The surface that this nanobody covers on its target, a 2Fe-2S ferredoxin-type domain-containing protein from unclassified Bdellovibrionales, is built mostly from helices and loops, with hydrophobic side chains set among charged ones. All structures described here are models, and every binding outcome is computed from them rather than measured.

Target sequence: MPDKLHKIKILPLNKEIWIDEITDVREALLKEGIKLKSICGGYSQCGMCKVKIIEGKEFISEIKFLEKGLLGNVFHITKERLSCQLYIKGDITIEIPNN

Starting nanobody sequence: DVQLVESGGGSVQAGGSLRLSCAASGKTFRVLGMGWFRQAPGKEREGVAAGITKTGFTYYADSVKGRFTVSLDNAENTVYLQMNSLKPEDTALYYCAAAVFAVDSSGDYYVYDYWGQGTQVTVSS

Predicted starting complex, target first:
């Protein structure tokens, strides 16, 4: 089960990467050389690494108390997730921040 | 499954300090974050402070900023809450909570919330 790989399409870069079900999305992005600034908006401010779910919302891990506290009640509208709290069980498309 | 064990509660006079601790234990799990909630009699449970394991980011309720400090010991899966300059309004049952990545009995990987039983903090004027 843990060795099943899923595709993440990353906008606006139009880059595709592959991730297993036990690696969080933040770690996968960093391993593929995507700079911390591109996903977190700052050099040493690593707690707010948000991504927007564009496609595949049915495959993402359920949002839990910690993430809800940081994102607020509007996460269902904004479709944002903290990438370090995000695991997937199918192919998704995400958008990283413009900075 | 994962168990949370809280300690450090008690009674103290206003202006005093207490340190709460909570350790997560169990088989085959990864802690994604830990934090503290509290509930005073007749009030809704509120978030107090929390930390993200992987990044070290912490957050605090406005009512406790500058007085409380949350810290995580990732090696021991333990969260601490240092409570300074305590006020009577801090009186509450304090709950430890953890978000964990774990394997269920069918071998599937999931993210779960776990809660402790709570530890009483009483601040007298």
């Amino acid at each position: 089960m843990p060795d099943k790989l899923h595709k993440i399409k990353i906008l606006p870069l139009n880059k595709e990467i592959w991730i297993d079900e036990i690696t969080d999305v933040r770690e996968a992005l960093l391993k593929e050389g995507i700079k911390l600034k591109s996903i977190c908006g700052g050099y040493s401010q690593c707690g707010m690494c948000k991504v927007k779910i564009i496609e595949g919302k049915e495959f993402i891990s359920e949002i839990k108390f910690l993430e809800k506290g940081l994102l607020g009640n509007v996460f269902h509208i904004t479709k944002e997730r903290l990438s370090c709290q995000l695991y997937i069980k199918g192919d998704i498309t995400i958008e990283i921040p413009n900075n | 499954d994962v168990q949370l064990v809280e300690s450090g509660g008690g009674s103290v006079q206003a202006g005093g300090s207490l340190r709460l601790s909570c350790a997560a234990s169990g088989k085959t799990f990864r802690v994604l974050g830990m934090g503290w909630f509290r509930q005073a009699p007749g009030k809704e449970r509120e978030g107090v402070a929390a930390g993200i394991t992987k990044t070290g980011f912490t957050y605090y309720a406005d009512s406790v900023k500058g007085r409380f400090t949350v810290s995580l010991d990732n090696a021991e899966n333990t969260v601490y809450l240092q409570m300074n300059s305590l006020k009577p309004e801090d009186t509450a049952l304090y709950y430890c909570a953890a978000a964990v990545f774990a394997v269920d009995s069918s071998g599937d990987y999931y993210v779960y919330d776990y809660w402790g039983q709570g530890t009483q903090v009483t601040v007298s004027s």

Residues are numbered sequentially along each chain, not by an antibody scheme. Initially, the binder's CDR2 lies against target L66, L70 and C84 and reaches the acidic D24 and E27. CDR1 and CDR3 meet target loop residues I22 and Y87, while CDR3 and the framework share the target's helical F65. Each candidate mutates the reference, meaning the best binder so far, and is compared with it.

Candidate 1 combines R30S in CDR1 with A50P, I52F and F57H in CDR2, and predicted binding is reduced. In the reference, R30 hydrogen-bonds to target Y87 and the I22 backbone, while I52 and F57 both touch target L70. Serine's shorter reach, a reshaped hydrophobic surface or proline's backbone constraint could each contribute, but the candidate cannot be placed reliably on the target. The starting design remains the reference.

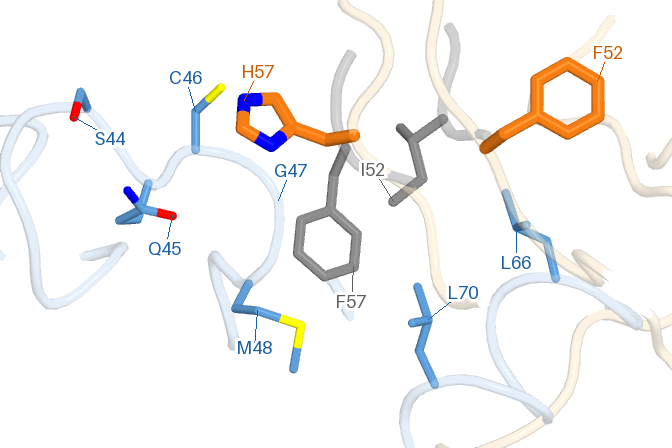
I52F and F57H are overlaid on the reference pose near target G47, M48, L66 and L70, with old side chains gray, new ones orange and target residues blue. These views use one predicted model apiece and draw its polar contacts as dashes; the discussion ignores those that don't recur across predictions.

Candidate 2 carries F57A in CDR2 and A99V, V103P and V111I in CDR3. Predicted affinity increases greatly. V99 keeps alanine's contact with target F65 and adds K64, while I111 extends from target K64 to S61 and Y87. A57 gives up phenylalanine's packing, and P103 makes no consistent contact. Elsewhere, binder T55 gains target C84, and binder Y110 gains target K89. Fuller CDR3 packing is one plausible cause, although no mutation is isolated. All four enter the reference.

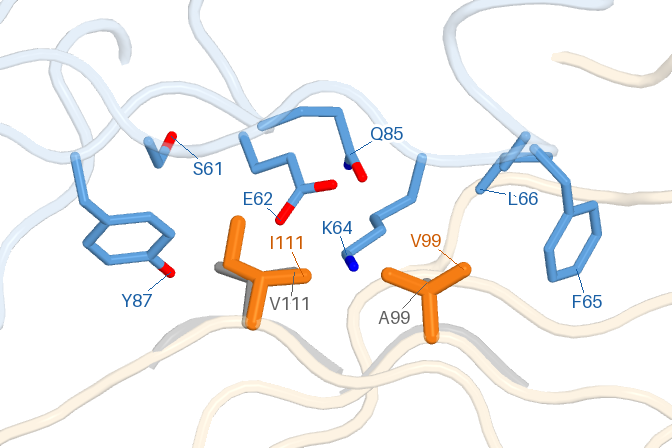
V111I and A99V are shown beside target S61, K64, F65 and Y87.

With K54S in CDR2 and Y112D in CDR3, candidate 3 scores far below the reference and is discarded. K54 forms salt bridges with target D24 and E27, which a short, neutral serine cannot reproduce; Y112 only grazes target K64. Lost charge pairing is a natural explanation, but there is no dependable model of the new complex, and the aspartate may also matter.

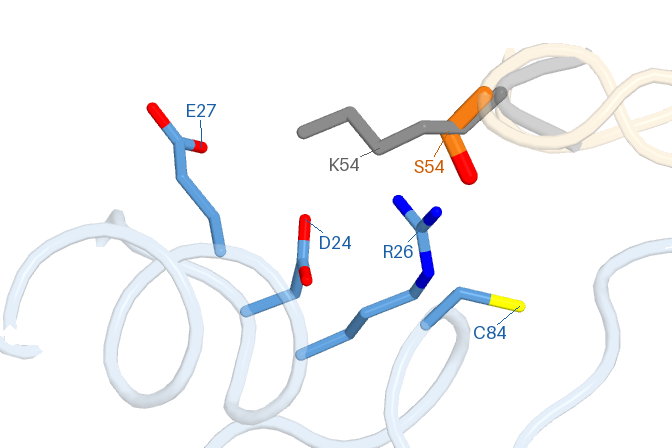
K54S is shown with target D24, R26 and E27.

Candidate 4 pairs A50M in CDR2 with F101Y in CDR3, and predicted binding is much weaker. A50 lies just within reach of target L66, and F101 rests on target I22 and Y87. Methionine needs more room, and tyrosine adds a hydroxyl that needs water or a polar partner. Either could be costly, though the new contacts are uncertain. Neither is kept.

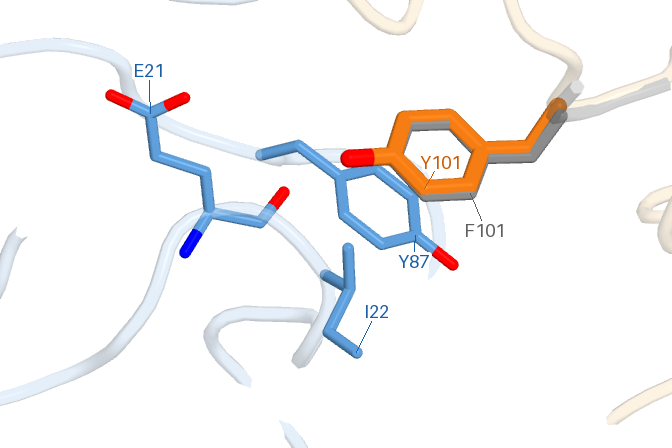
F101Y is superimposed on the reference pose beside target E21, I22 and Y87.

T58V in CDR2 and Y112V in CDR3 make candidate 5, and together they are predicted to destabilize the complex severely. Both original residues are peripheral: T58 brushes target Q45 and L70, and Y112 brushes target K64. These contacts do not explain the result, and no convincing binding geometry emerges. The reference stands.

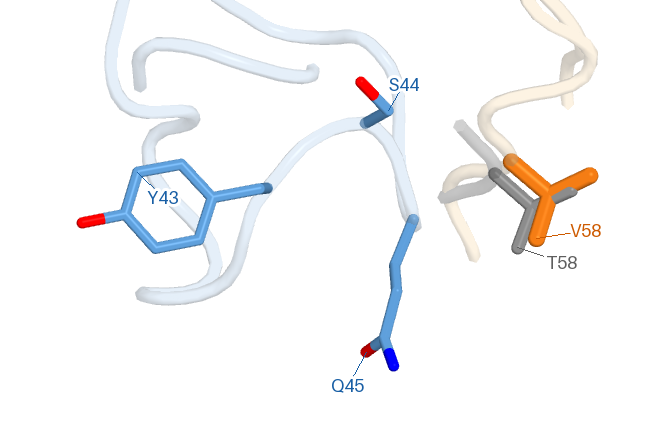
T58V appears near target Y43, S44 and Q45.

Candidate 6 introduces Y59W in CDR2 and the CDR3 reversion I111V. Predicted binding is improved. Where tyrosine touches target L70, tryptophan covers both G69 and L70. Glycine has no side chain, so this part of the helix may suit a broad, flat ring. Meanwhile, V111 retains target K64 but loses S61 and Y87, showing that a design can improve without those extra contacts. Both mutations are carried forward.

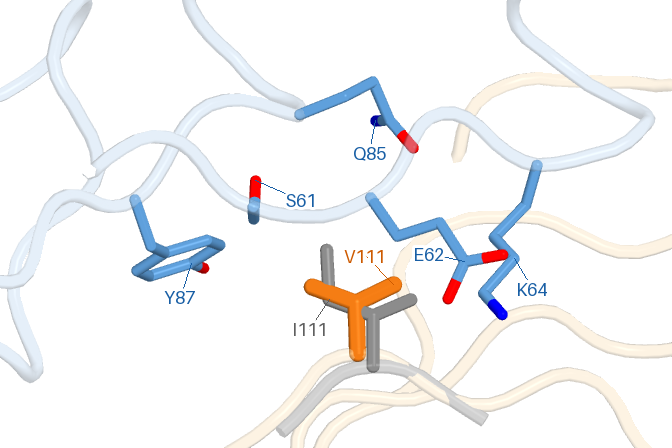
I111V is shown against target S61, K64 and Y87.

In candidate 7, A50Y in CDR2 accompanies F101M in CDR3, and predicted affinity decreases. Y50 packs against target F65, L66 and G69, where alanine makes little contact. M101 keeps target Y87 but loses I22. The added packing may fail to repay the loss of a ring spanning two target residues, or may bring strain of its own. The pair is dropped.

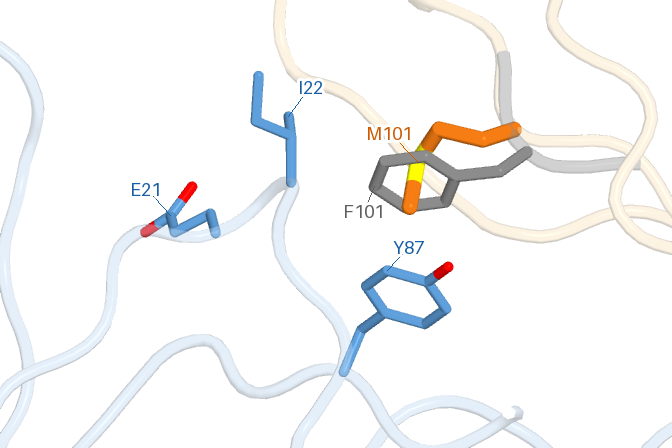
F101M is shown with target E21, I22 and Y87.

Candidate 8, with I52M in CDR2 and A97D in CDR3, scores far below the reference. I52 normally nestles among target L66, L70 and C84, and A97 sits against target F65. The candidate's placement is unresolved, but a carboxylate beside a nonpolar ring is probably expensive to desolvate, and flexible methionine may fit less snugly than isoleucine. Neither is retained.

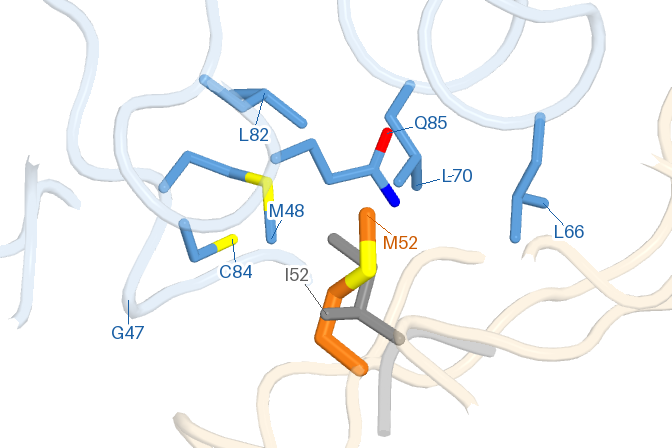
I52M is shown among target L66, L70, C84 and Q85.

Candidate 9 spans all three loops, with G35A in CDR1, T55V in CDR2, and A97K and Y109S in CDR3. Predicted binding is greatly reduced. In the reference, Y109 lies on target I22 and forms a backbone hydrogen bond to target K89, while T55 touches target R26, G47 and C84. Serine removes the tyrosine ring, and lysine brings bulk and charge to a position facing target F65. Without a trustworthy pose, these remain possible causes. The reference is unchanged.

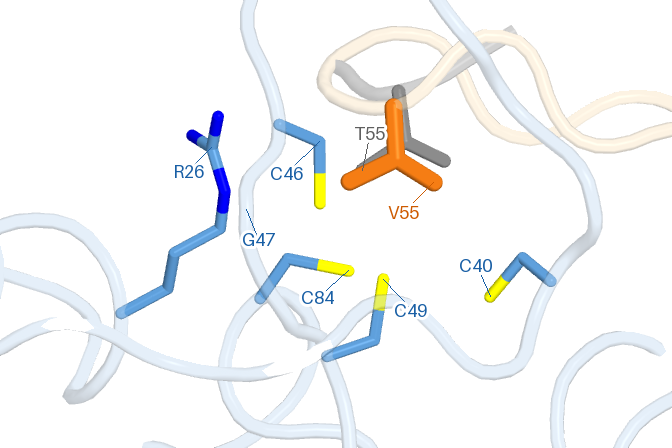
T55V appears with target R26, G47 and C84.

For candidate 10, the mutations are W59F in CDR2 and V99D in CDR3, and predicted binding is weaker. F59 still covers target G69 and L70. D99 keeps target K64 but exchanges F65 for L66. Aspartate may suit this partly hydrophobic site poorly despite the nearby lysine, although the smaller ring at binder position 59 could contribute. Both are set aside.

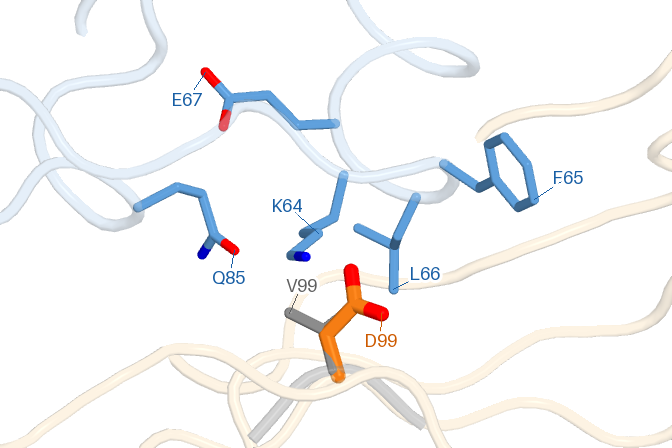
V99D is shown beside target K64, F65 and L66.

Candidate 11 joins G51R in CDR2 to Y112P in CDR3, a combination predicted to stabilize the complex. Before and after, these positions merely skim target L66 and K64, respectively. The differences lie elsewhere: binder A50 gains target F65, binder V99 gains target L66, and binder W59 hydrogen-bonds to that leucine's backbone. In exchange, binder L32 loses a backbone hydrogen bond to target Q85, and binder Y110 and V111 stop packing against target K89 and K64. The mutations may act indirectly, by adjusting loop shape. This candidate becomes the reference.

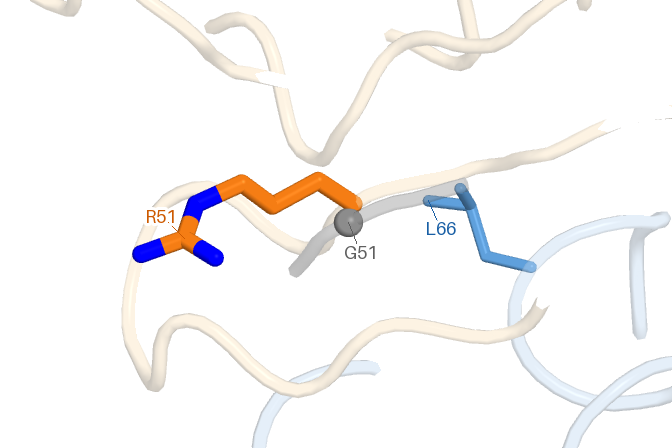
G51R is shown near target L66.

Candidate 12 contains R51Y in CDR2 and Y109G in CDR3, and predicted affinity decreases sharply. R51 has little direct contact, whereas Y109 engages target I22 and K89. Glycine can still form backbone hydrogen bonds, but it lacks the ring and may loosen the loop. No reliable pose is available to check this, and the reference stays.

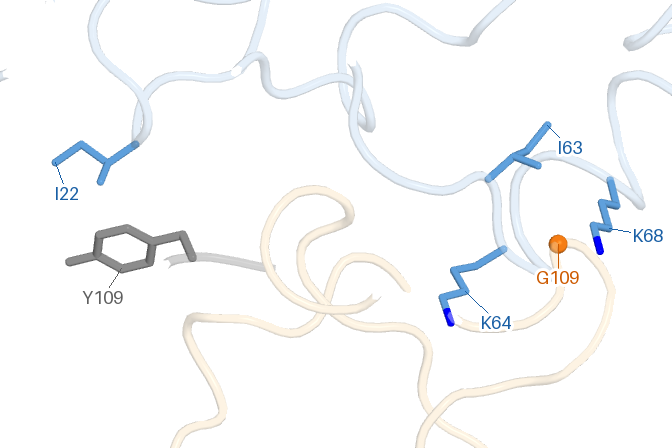
Y109G is overlaid on the reference pose with target I22, I63, K64 and K68.

I52T in CDR2 and A98I in CDR3 define candidate 13, whose predicted binding is much weaker. I52 contacts target L66, L70, C84 and Q85; threonine keeps only L66. Binder position 98 hardly meets target F65 in either form. The nanobody also shifts, losing packing against target F65 and D24 and the hydrogen bond from binder W59. A smaller, more polar residue probably underfills the hydrophobic site, though A98I may share responsibility. The pair is rejected.

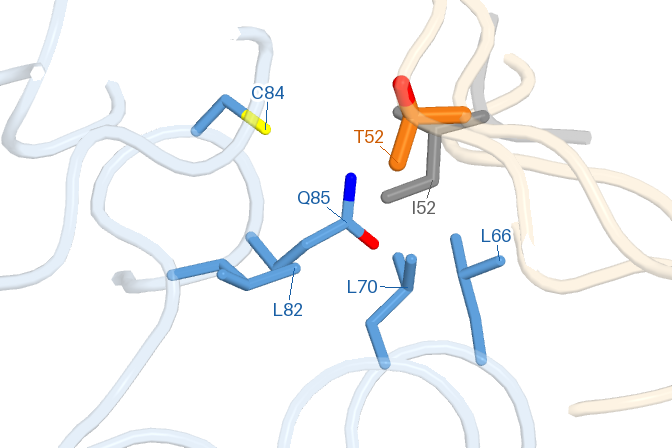
I52T is shown among target L66, L70, C84 and Q85.

Candidate 14 places R30F in CDR1 and V111W in CDR3, and it scores far below the reference. Phenylalanine cannot replace arginine's hydrogen bonds to target Y87 and the I22 backbone. Tryptophan's bulk might also disturb the backbone hydrogen bond from V111 to target K64. The new arrangement is too uncertain to distinguish these effects, and neither mutation is kept.

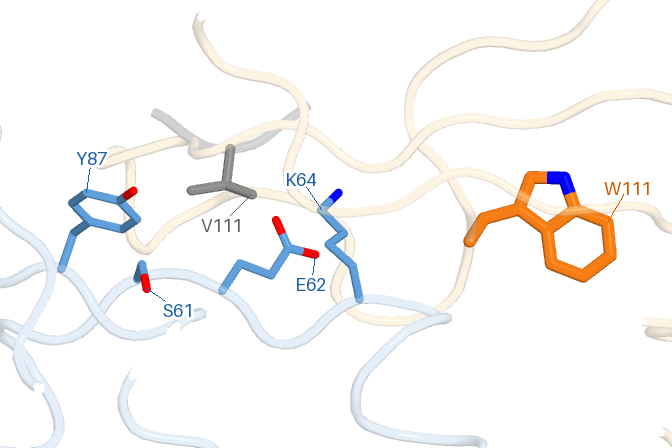
V111W is superimposed on the reference pose near target S61, K64 and Y87.

Candidate 15 combines T58Q in CDR2 with A97Y, F101W and Y109H in CDR3. Predicted binding is greatly reduced. Q58 stays peripheral, W101 retains target I22 and Y87, and Y97 even adds a hydrogen bond to the target F65 backbone. However, H109 trades target I22 and K89 for E21. Binder V99 also loses target F65 and L66, while binder A50 switches from the former to the latter. Larger side chains may be displacing useful packing nearby. The reference holds.

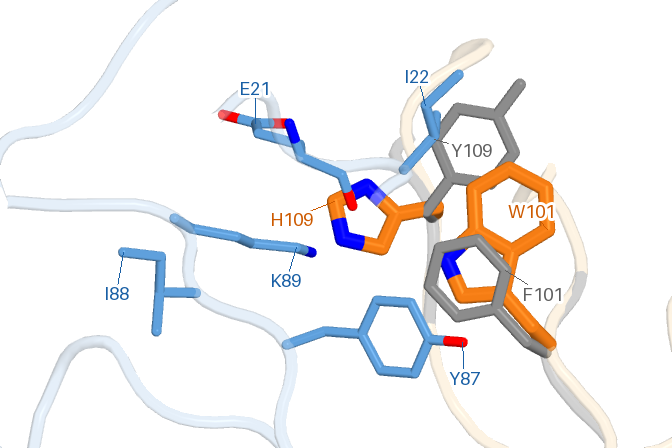
F101W and Y109H are shown with target E21, I22, Y87 and K89.

In candidate 16, G33A in CDR1, A57P in CDR2, and Y109S and D113G in CDR3 are predicted to destabilize the complex substantially. Of the original residues, only Y109 makes more than glancing contact. Losing its ring from target I22 is again a possible cause, but the glycine and proline changes also alter backbone freedom, and the binding geometry is unresolved. None is adopted.

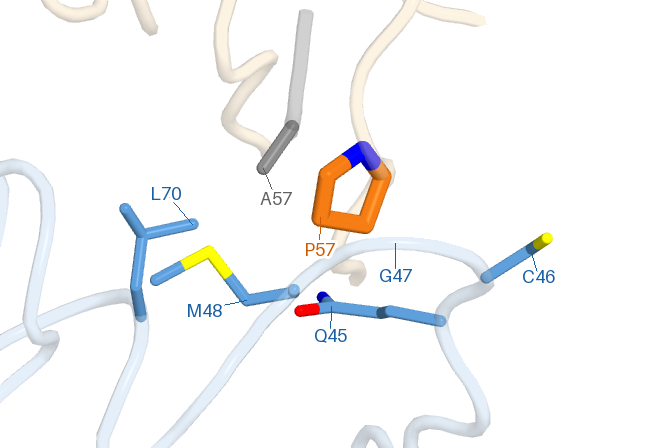
A57P appears beside target G47, M48 and L70.

Candidate 17 pairs M34L in CDR1 with T55V in CDR2, and predicted affinity decreases steeply. M34 scarcely reaches target F65 and L66, while T55 rests against target R26 and C84. Valine resembles threonine in shape but lacks its hydroxyl, so polarity may matter here; alternatively, leucine may disturb the nanobody's own packing. No credible pose settles the question, and the reference is retained.

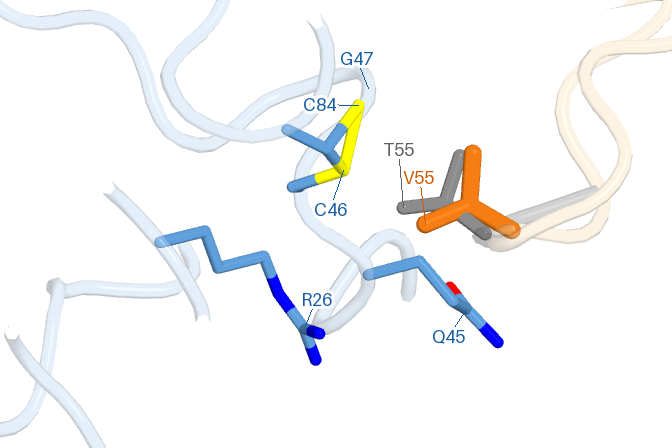
T55V is shown near target R26, C46, G47 and C84.

The best design overall is candidate 11, which differs from the start by G51R, F57A, Y59W, A99V, V103P and Y112P. Its predicted binding is much stronger than that of the starting nanobody, with moderate confidence in the modeled interface.

Final sequence: DVQLVESGGGSVQAGGSLRLSCAASGKTFRVLGMGWFRQAPGKEREGVAARITKTGATWYADSVKGRFTVSLDNAENTVYLQMNSLKPEDTALYYCAAVVFAPDSSGDYYVPDYWGQGTQVTVSS

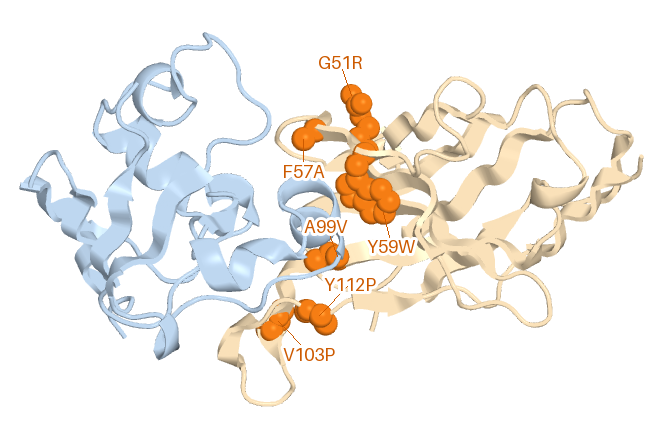
The whole final complex shows the target in pale blue and the binder in pale orange, with side chains that differ from the start as orange spheres.

The predictions favor a binder that fits closely around target F65, L66, G69 and L70. On the binder, this means a branched hydrophobic I52, a broad W59 ring that can donate a hydrogen bond, framework F37, and compact nonpolar residues at 50, 97 and 99. Around this center, they favor aromatic F101 and Y109 against target I22, hydrogen bonds from R30 to target I22 and Y87, a positive K54 facing target D24 and E27, and a small polar T55 beside target R26. A ring at binder position 57 appears dispensable, and R51 with P112 is favored despite little direct contact.

Because every candidate carries several mutations, these preferences are inferences. Taken together, the predictions argue against putting charge or bulk beside target F65, replacing the binder's I52 or its rings at 101 and 109, and removing the long basic side chains at binder positions 30 and 54.